The target is FAD assembly factor SdhE from Gammaproteobacteria.

Target sequence: MDQREEWNRAKWASRRGLLELDLLLAPFVTEAFLELNAVLRQDYRELLFQDDQDLMEWIMGRSAITENRFLPVIEEIRRFHGIGA

Starting nanobody, numbered sequentially rather than by an antibody scheme: QLQLVESGGGLVQAGGSLRLSCTASGRSNHLGWFRQGPGKEREFVASIYRSGEYAYYADSVKGRFTISRDNAKNTLYLQMNSLKSEDTAVYYCAKVQLVLRGGRLVFTADYDVWGKGTRVTVSS

Computed backbone of the complex, before any changes:
């Protein structure tokens, strides 16, 4: 899969129909996804298969997510939005 | 350290237009304009992400104000049309953050990364 097709699929999957998630994911995938390394791009794409409630809790929650395999890409999303800074 | 310098404020009659500029000394993904009117709290006006593809506006300015950015010049713009007396304020350029408040995401300024402001006075 070339990088443009990967990006288009990620953009499509980032549209959740939940207003808060769309505010978090749509700008991120459009602005930052291609700057991620290949491991983080894959992690992001796999993150999008998780439930919307989990995504909101992980991105916006204060909890230390030390055992979540998505932690590195969640931190990239949080940094992009200035969350927890 | 990102530094932001606003310009373009002035006195304008109601119905008129002004264009504000904000020069940034570094890269930021999400920049925006906030304003503080006489005796009021600072409020969100508009924001834009680096690509220019995502822009957001306060309800009070939708359809009248347009935010844009020129990344080659590290400059953020606010085109203000159809100005009203209630638009009178000091306008601040700032790095924008998302915070969760009462179950909703709101745009707020990063207090460590904001300019000195430029004054806009709209006369009747």
């Amino acid at each position: 899969m070339d990088q443009r097709e990967e990006w288009n699929r990620a953009k499509w999957a980032s549209r959740r129909g939940l207003l808060e998630l769309d505010l978090l994911l749509a700008p991120f995938v459009t602005e930052a996804f291609l700057e991620l390394n290949a491991v983080l791009r894959q992690d992001y794409r796999e993150l999008l298969f998780q439930d919307d409630q989990d995504l909101m809790e992980w991105i916006m929650g204060r909890s230390a997510i030390t055992e979540n395999r998505f932690l590195p890409v969640i931190e990239e999303i949080r940094r992009f939005h200035g969350i927890g800074a | 350290q990102l530094q932001l310098v606003e310009s373009g404020g002035g006195l304008v009659q109601a119905g008129g237009s002004l264009r504000l500029s904000c020069t940034a000394s570094g890269r930021s993904n999400h920049l925006g304009w906030f304003r503080q009117g006489p005796g009021k709290e600072r409020e969100f006006v508009a924001s834009i992400y680096r690509s220019g593809e995502y822009a957001y506006y306060a309800d009070s300015v939708k359809g009248r104000f347009t935010i844009s950015r020129d990344n080659a010049k590290n400059t953020l713009y606010l085109q203000m049309n159809s100005l009203k007396s209630e638009d009178t304020a000091v306008y601040y350029c700032a790095k924008v953050q998302l915070v969760l408040r009462g179950g909703r995401l709101v745009f707020t300024a990063d207090y460590d990364v904001w300019g000195k402001g430029t004054r806009v006075t709209v006369s009747s």

All structures and binding effects described here come from computation, not measurement.

In the first step, the Tyr49Lys variant was predicted to be a far weaker binder than the starting design. The binder's Tyr49 had rested against target Pro27, Glu31, Phe80 and His81, with a hydrogen bond to the histidine. With lysine there, the nanobody could not be placed reliably on the target. A thin, charged chain was probably a poor substitute for a broad ring among these mostly cyclic side chains. The starting design remained the incumbent.

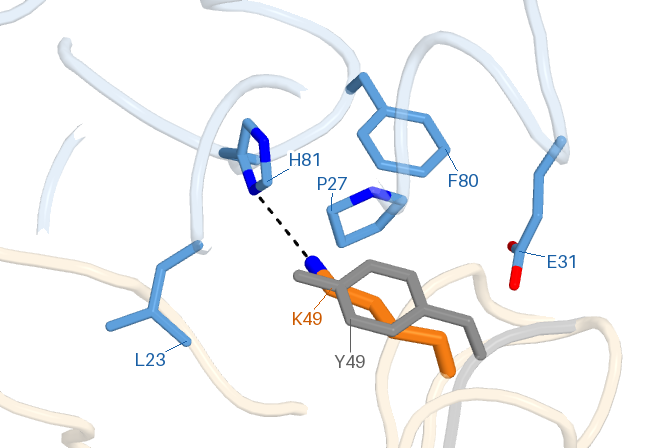
Tyr49Lys, with the old side chain in gray, the new one in orange, and target Leu23, Pro27, Glu31, Phe80 and His81 in blue. In every panel, a dashed line is a polar contact in that particular model; the discussion ignores those that don't recur across predictions.

Swapped into the incumbent, Tyr54Phe boosted predicted binding. Removing the hydroxyl cost hydrogen bonds to target Arg15 and Thr30, but the ring still lay against Ala26, Pro27 and Thr30. Nearby, target Glu31 traded its contact with binder Tyr49 for packing with Ser51 and a hydrogen bond to the backbone of Arg50. The largely nonpolar patch under the ring seemed to value cover more than polar bonds. Phe54 was carried forward.

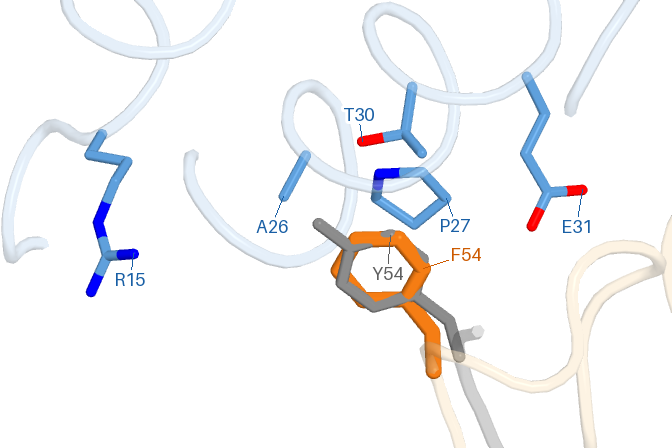
Tyr54Phe beside target Arg15, Ala26, Pro27, Thr30 and Glu31.

The model suggested that Glu53Arg + Phe54Val + Leu105Tyr severely hindered recognition of the target. Arg53 reached target Thr30 but brought its positive charge close to target Lys11. The shorter Val54 lost target Ala26, Tyr105 lost target Leu23, and the binder's Tyr49 came away from target His81. Charge repulsion and poorer packing were both plausible causes, though this step could not separate them.

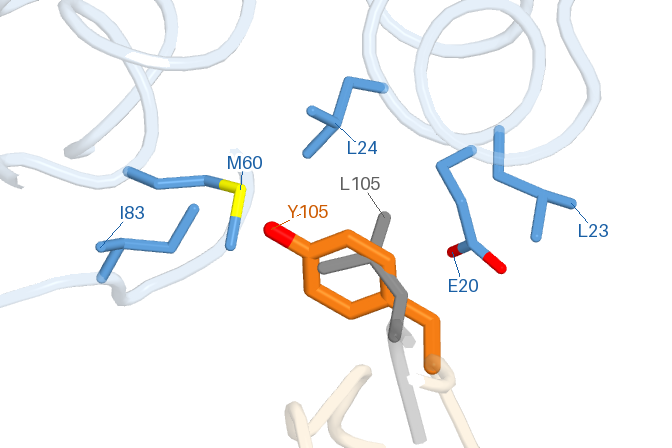
Leu105Tyr among target Glu20, Leu23, Leu24, Met60 and Ile83.

With Ser28Ala engineered in, the nanobody was expected to be an essentially unchanged partner for the target. Neither serine nor alanine made a lasting contact with SdhE, so the hydroxyl had no evident interface role to lose. The incumbent stayed.

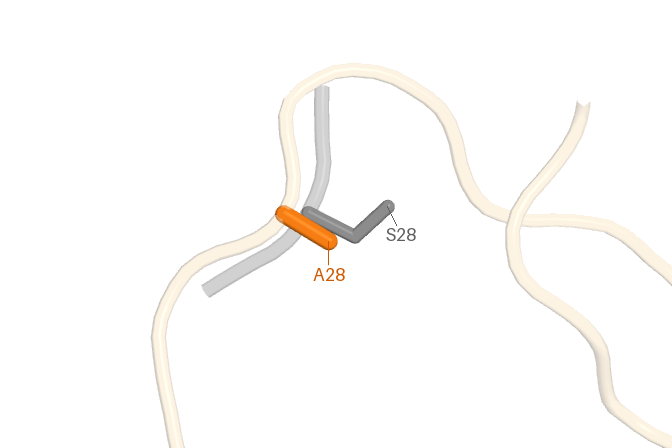
Ser28Ala, with no target residue near enough to draw.

The Ser28Ala + Gln97Arg + Thr108Val variant was computed to be a stronger binder than the incumbent. Gln97 had only grazed target His81 and Gly82, whereas the longer arginine settled against Gly82. Binder positions 28 and 108 had no stable contact before or after. The arginine's packing offered the most visible explanation, and Ser28Ala alone had done little, but an indirect contribution from Val108 or from the combination remained possible. All three changes were kept.

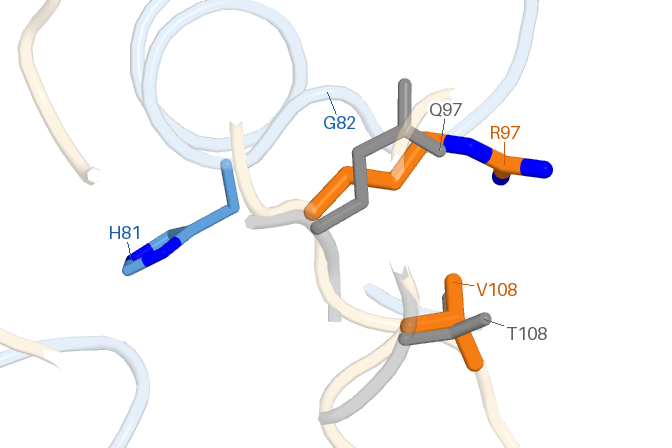
Gln97Arg and Thr108Val, shown with target His81 and Gly82.

Introduced into the incumbent, Tyr56Met + Gly103His + Leu105Tyr badly impaired modelled binding. Tyr56 had leaned on target Leu23, Gly103 had skimmed target Glu20, and Leu105 had covered both along with target Leu24 and Met60. The variant gave no dependable bound arrangement, so its new contacts could not be read. Reshaping three residues over one small, mostly hydrophobic surface may have spoiled the fit.

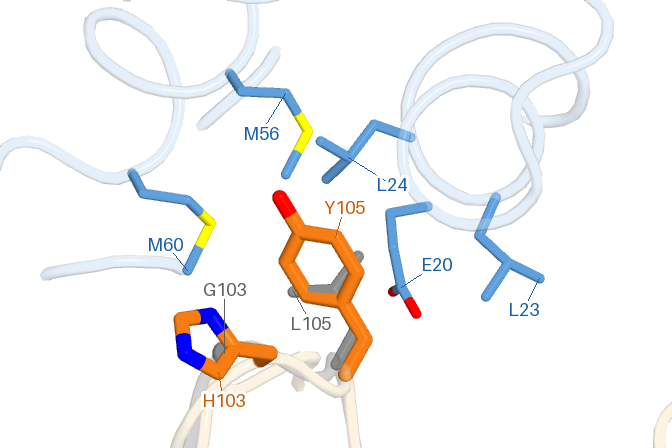
Leu105Tyr and Gly103His near target Glu20, Leu23, Leu24, Met56 and Met60.

According to the model, Val99Tyr had little effect on recognition. Valine had just brushed target Met60, and the much larger tyrosine found no consistent partner. Its extra surface apparently went unused, and the change was dropped.

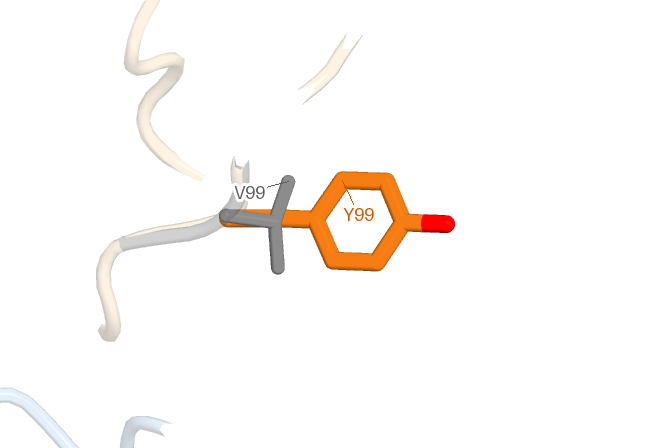
Val99Tyr, with no target residue within drawing range.

With Phe54Leu built in, the binder was predicted to be about as tight a partner as before. Leucine covered the same target Ala26, Pro27 and Thr30, suggesting that this patch did not require an aromatic ring. Elsewhere, binder Tyr49 lost target His81 but regained Glu31, which in turn lost its bond to the backbone of binder Arg50. The binder's Glu53 met target Thr30, and its Arg97 hydrogen-bonded to the backbone of target Gly82. These shifts may have cancelled out, and Phe54 stayed.

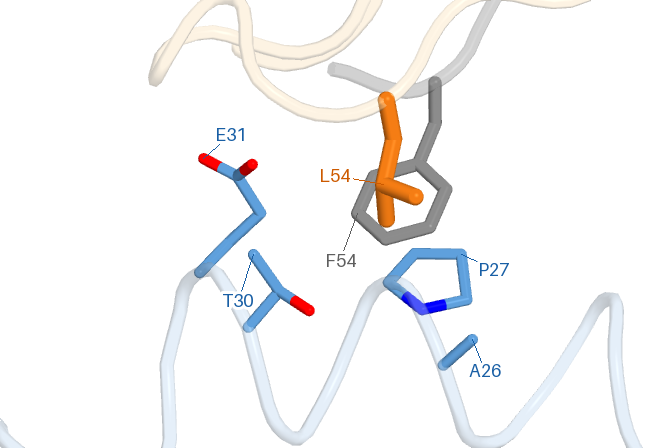
Phe54Leu against target Ala26, Pro27, Thr30 and Glu31.

The His30Ile variant came out as a stronger predicted binder than the incumbent. Histidine had made no persistent contact, while isoleucine packed against target His81. Next door, binder Asn29 gained a hydrogen bond to the backbone of target Phe80. Binder Arg50 also packed against target Glu31, and target Leu23 exchanged binder Leu105 for Leu98. A branched, nonpolar side chain probably helped seat this loop against the target's Phe80 and His81. Ile30 joined the incumbent.

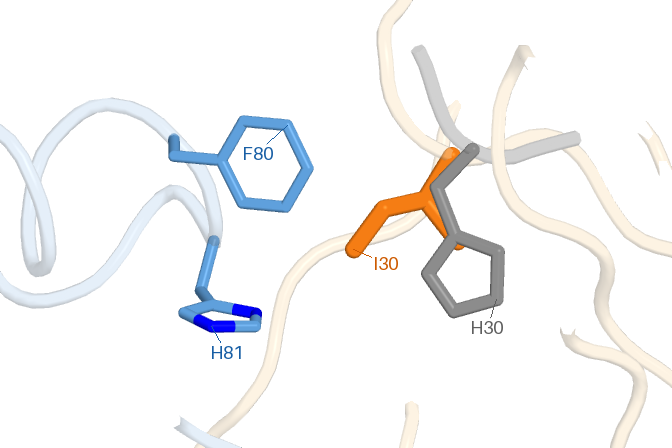
His30Ile next to target Phe80 and His81.

Placed in the incumbent, Ala55Thr did not appreciably alter computed binding. Although its binder neighbors Phe54 and Tyr56 both touched SdhE, position 55 made no regular contact as either residue. Being flanked by interface residues evidently gave the added hydroxyl and methyl nothing to grip, and alanine was retained.

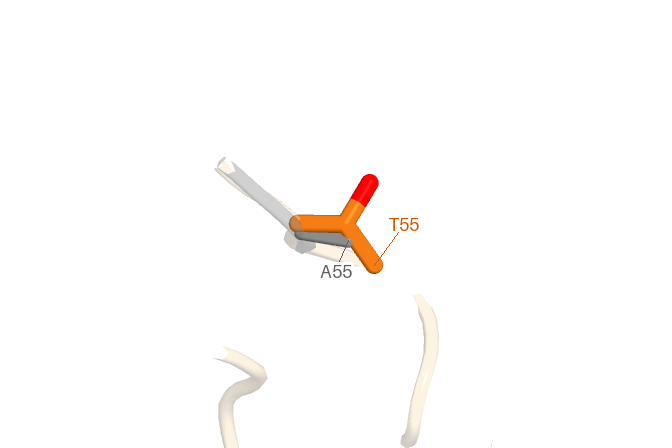
Ala55Thr, with no target residue close enough to appear.

The model indicated that Val99Ala left recognition much as it was. Trimming the side chain removed its faint touch on target Met60, while the backbone of binder Leu105 picked up a hydrogen bond to target Glu20. Together these amounted to no clear difference, so Val99 remained.

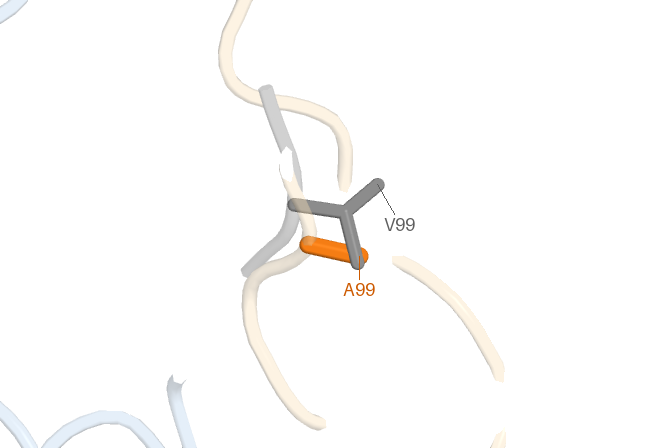
Val99Ala, with the target too distant to draw.

Given Leu31Met, the nanobody was expected to be neither a tighter nor a looser partner. Both side chains are hydrophobic and similar in size, and neither engaged the target steadily, unlike the adjacent binder Ile30. The change was not kept.

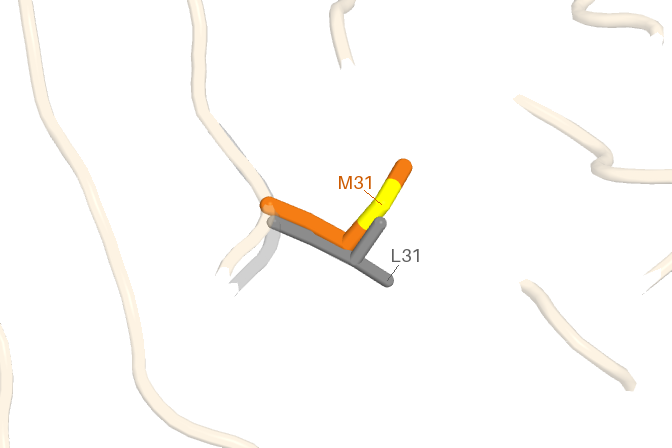
Leu31Met, without any target residue nearby to show.

The Tyr49Phe variant was predicted to be a weaker binder than the incumbent. Phenylalanine still contacted target Pro27, Phe80 and His81, and even added Leu23, but it could not hydrogen-bond to His81. Binder Ile30 also lost that histidine, while binder Leu105 regained target Leu23. The same deletion of a hydroxyl that had helped at position 54 hurt here, perhaps by loosening two holds on His81 at once. The hydrogen bond alone may not explain it, since Phe54Leu had lost that bond without a net penalty.

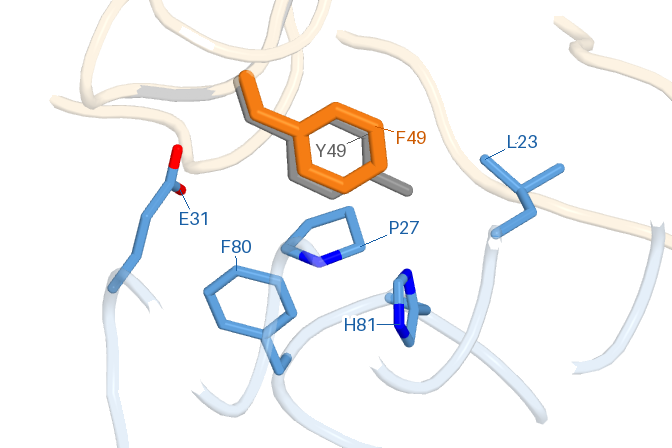
Tyr49Phe among target Leu23, Pro27, Glu31, Phe80 and His81.

Swapped into the incumbent, Phe54Arg sharply reduced predicted binding. Arginine kept target Ala26 and Pro27 but lost Thr30. Binder Arg50 gave up its packing and backbone hydrogen bond with target Glu31, and binder Ile30 slipped off target His81, although binder Leu105 recovered target Leu23. Given that leucine had been tolerated, the likely problem was a long, charged group on a patch suited to nonpolar cover.

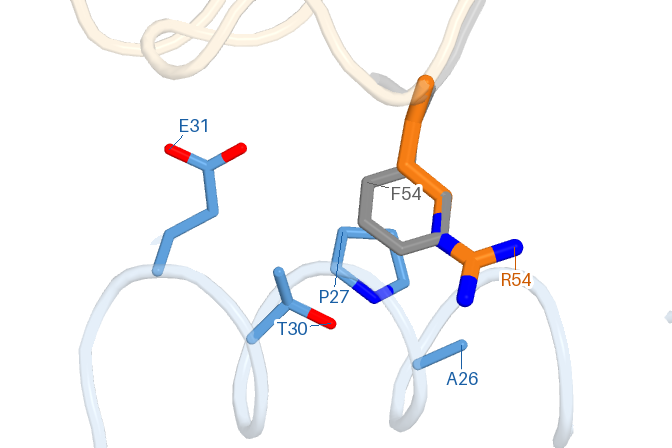
Phe54Arg beside target Ala26, Pro27, Thr30 and Glu31.

The model suggested that Tyr56His + Arg97Ser + Leu105Tyr greatly hindered recognition. The contacts did not readily explain this. His56 still met target Leu23, Ser97 touched target Gly82 and hydrogen-bonded to its backbone, and Tyr105 added target Leu23 and Met56 to leucine's partners. Binder Leu100 gained target Arg62, while binder Phe107 lost target Leu23. More polar groups over a hydrophobic surface might have been costly, but no single change could be blamed.

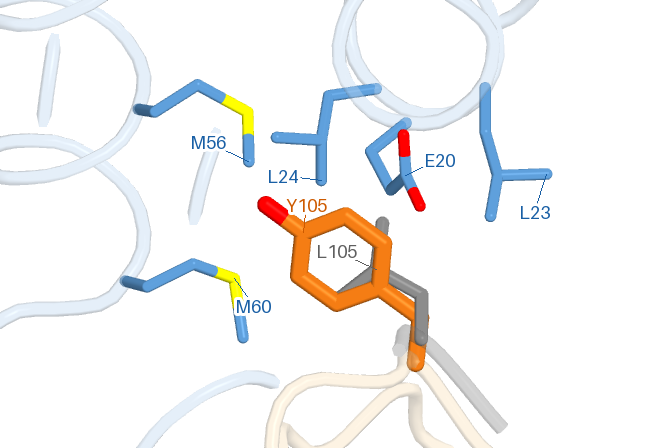
Leu105Tyr with target Glu20, Leu23, Leu24, Met56 and Met60.

With Tyr56Arg + Arg97Lys + Leu98Tyr engineered in, the nanobody was computed to be a far looser partner. Tyr56 and Leu98 had shared target Leu23, Leu98 had also held target His81 through packing and a backbone-to-backbone hydrogen bond, and Arg97 had rested on target Gly82. No trustworthy complex emerged afterward. A new charge near Leu23 or extra bulk near His81 could have been responsible, and the milder lysine change could not be ruled out.

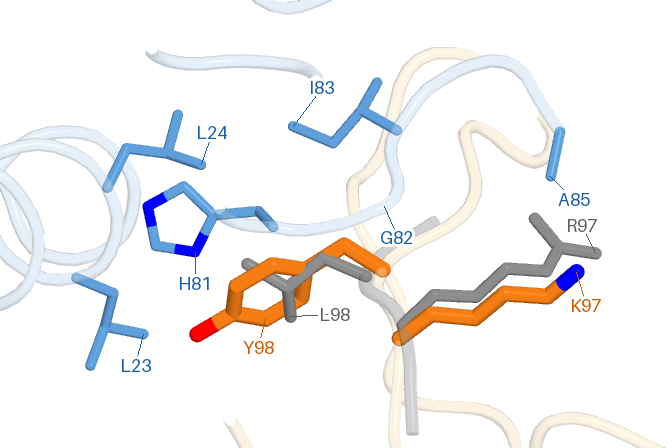
Leu98Tyr and Arg97Lys near target Leu23, Leu24, His81, Gly82, Ile83 and Ala85.

The Val99Leu variant was about level with the incumbent in predicted binding. Like tyrosine and alanine before it, leucine made no sustained contact in place of valine's glancing one with target Met60. Side chain size seemed to matter little here, and the incumbent stood.

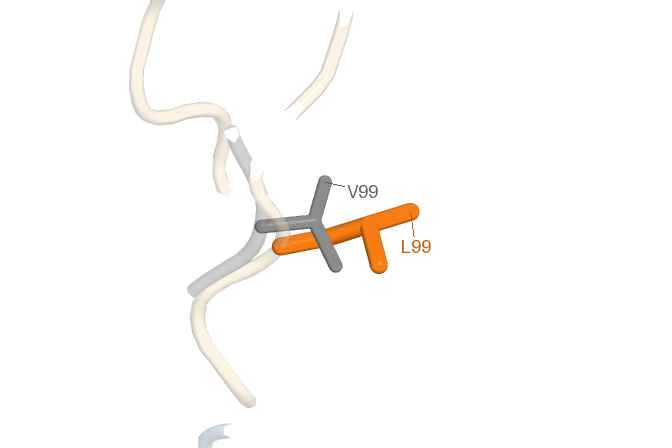
Val99Leu, with no target residue close enough to include.

Added to the incumbent, Asn29Ala + Phe54Met + Leu98Gln heavily impaired modelled binding. Alanine removed the side chain that had packed against target Phe80 and bonded to its backbone. Methionine replaced the rigid ring over target Ala26, Pro27 and Thr30 with a flexible chain, and glutamine put a polar amide where leucine had met target Leu23 and His81. Any of these could have contributed, and the variant's placement was too uncertain to reveal new contacts.

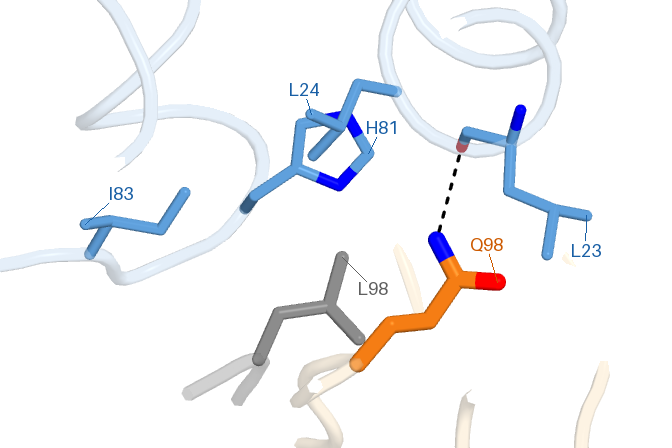
Leu98Gln beside target Leu23, Leu24, His81 and Ile83.

The best design overall carried Ser28Ala + His30Ile + Tyr54Phe + Gln97Arg + Thr108Val. It was predicted to bind far better than the starting nanobody, with a confidently modelled interface.

Final sequence: QLQLVESGGGLVQAGGSLRLSCTASGRANILGWFRQGPGKEREFVASIYRSGEFAYYADSVKGRFTISRDNAKNTLYLQMNSLKSEDTAVYYCAKVRLVLRGGRLVFVADYDVWGKGTRVTVSS

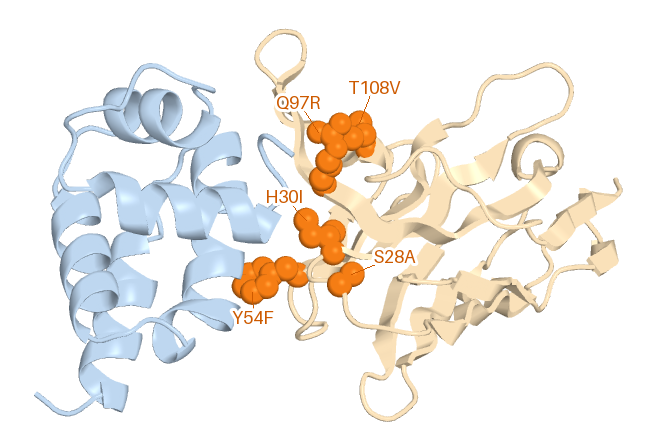
The final complex, with the target in pale blue, the binder in pale orange, and side chains that differ from the start as orange spheres.

Against this mostly helical site, the predictions favored nonpolar cover with a few well-placed hydrogen bonds. Around target Phe80 and His81, they preferred tyrosine at binder position 49 and isoleucine at 30, supported by Asn29 and Leu98, with Arg97 on target Gly82. Over target Ala26, Pro27 and Thr30, they preferred phenylalanine or leucine at position 54. The binder's Tyr56, Leu98, Leu100, Leu105 and Phe107 covered the hydrophobic surface of target Leu23, Leu24 and Met60. Binder Arg50 and Ser51, never varied, supplied hydrogen bonds to target Glu31, and Arg50 formed a salt bridge with target Glu35.

The clearest things to avoid were a positive charge at binder position 49 or 54 and the loss of Tyr49's hydroxyl. Every variant that replaced Tyr56, Leu98 or Leu105 was also predicted to bind far worse, though always in company with other changes. Single changes at binder positions 28, 31, 55 and 99, which had little or no contact with SdhE, left predicted binding about where it was.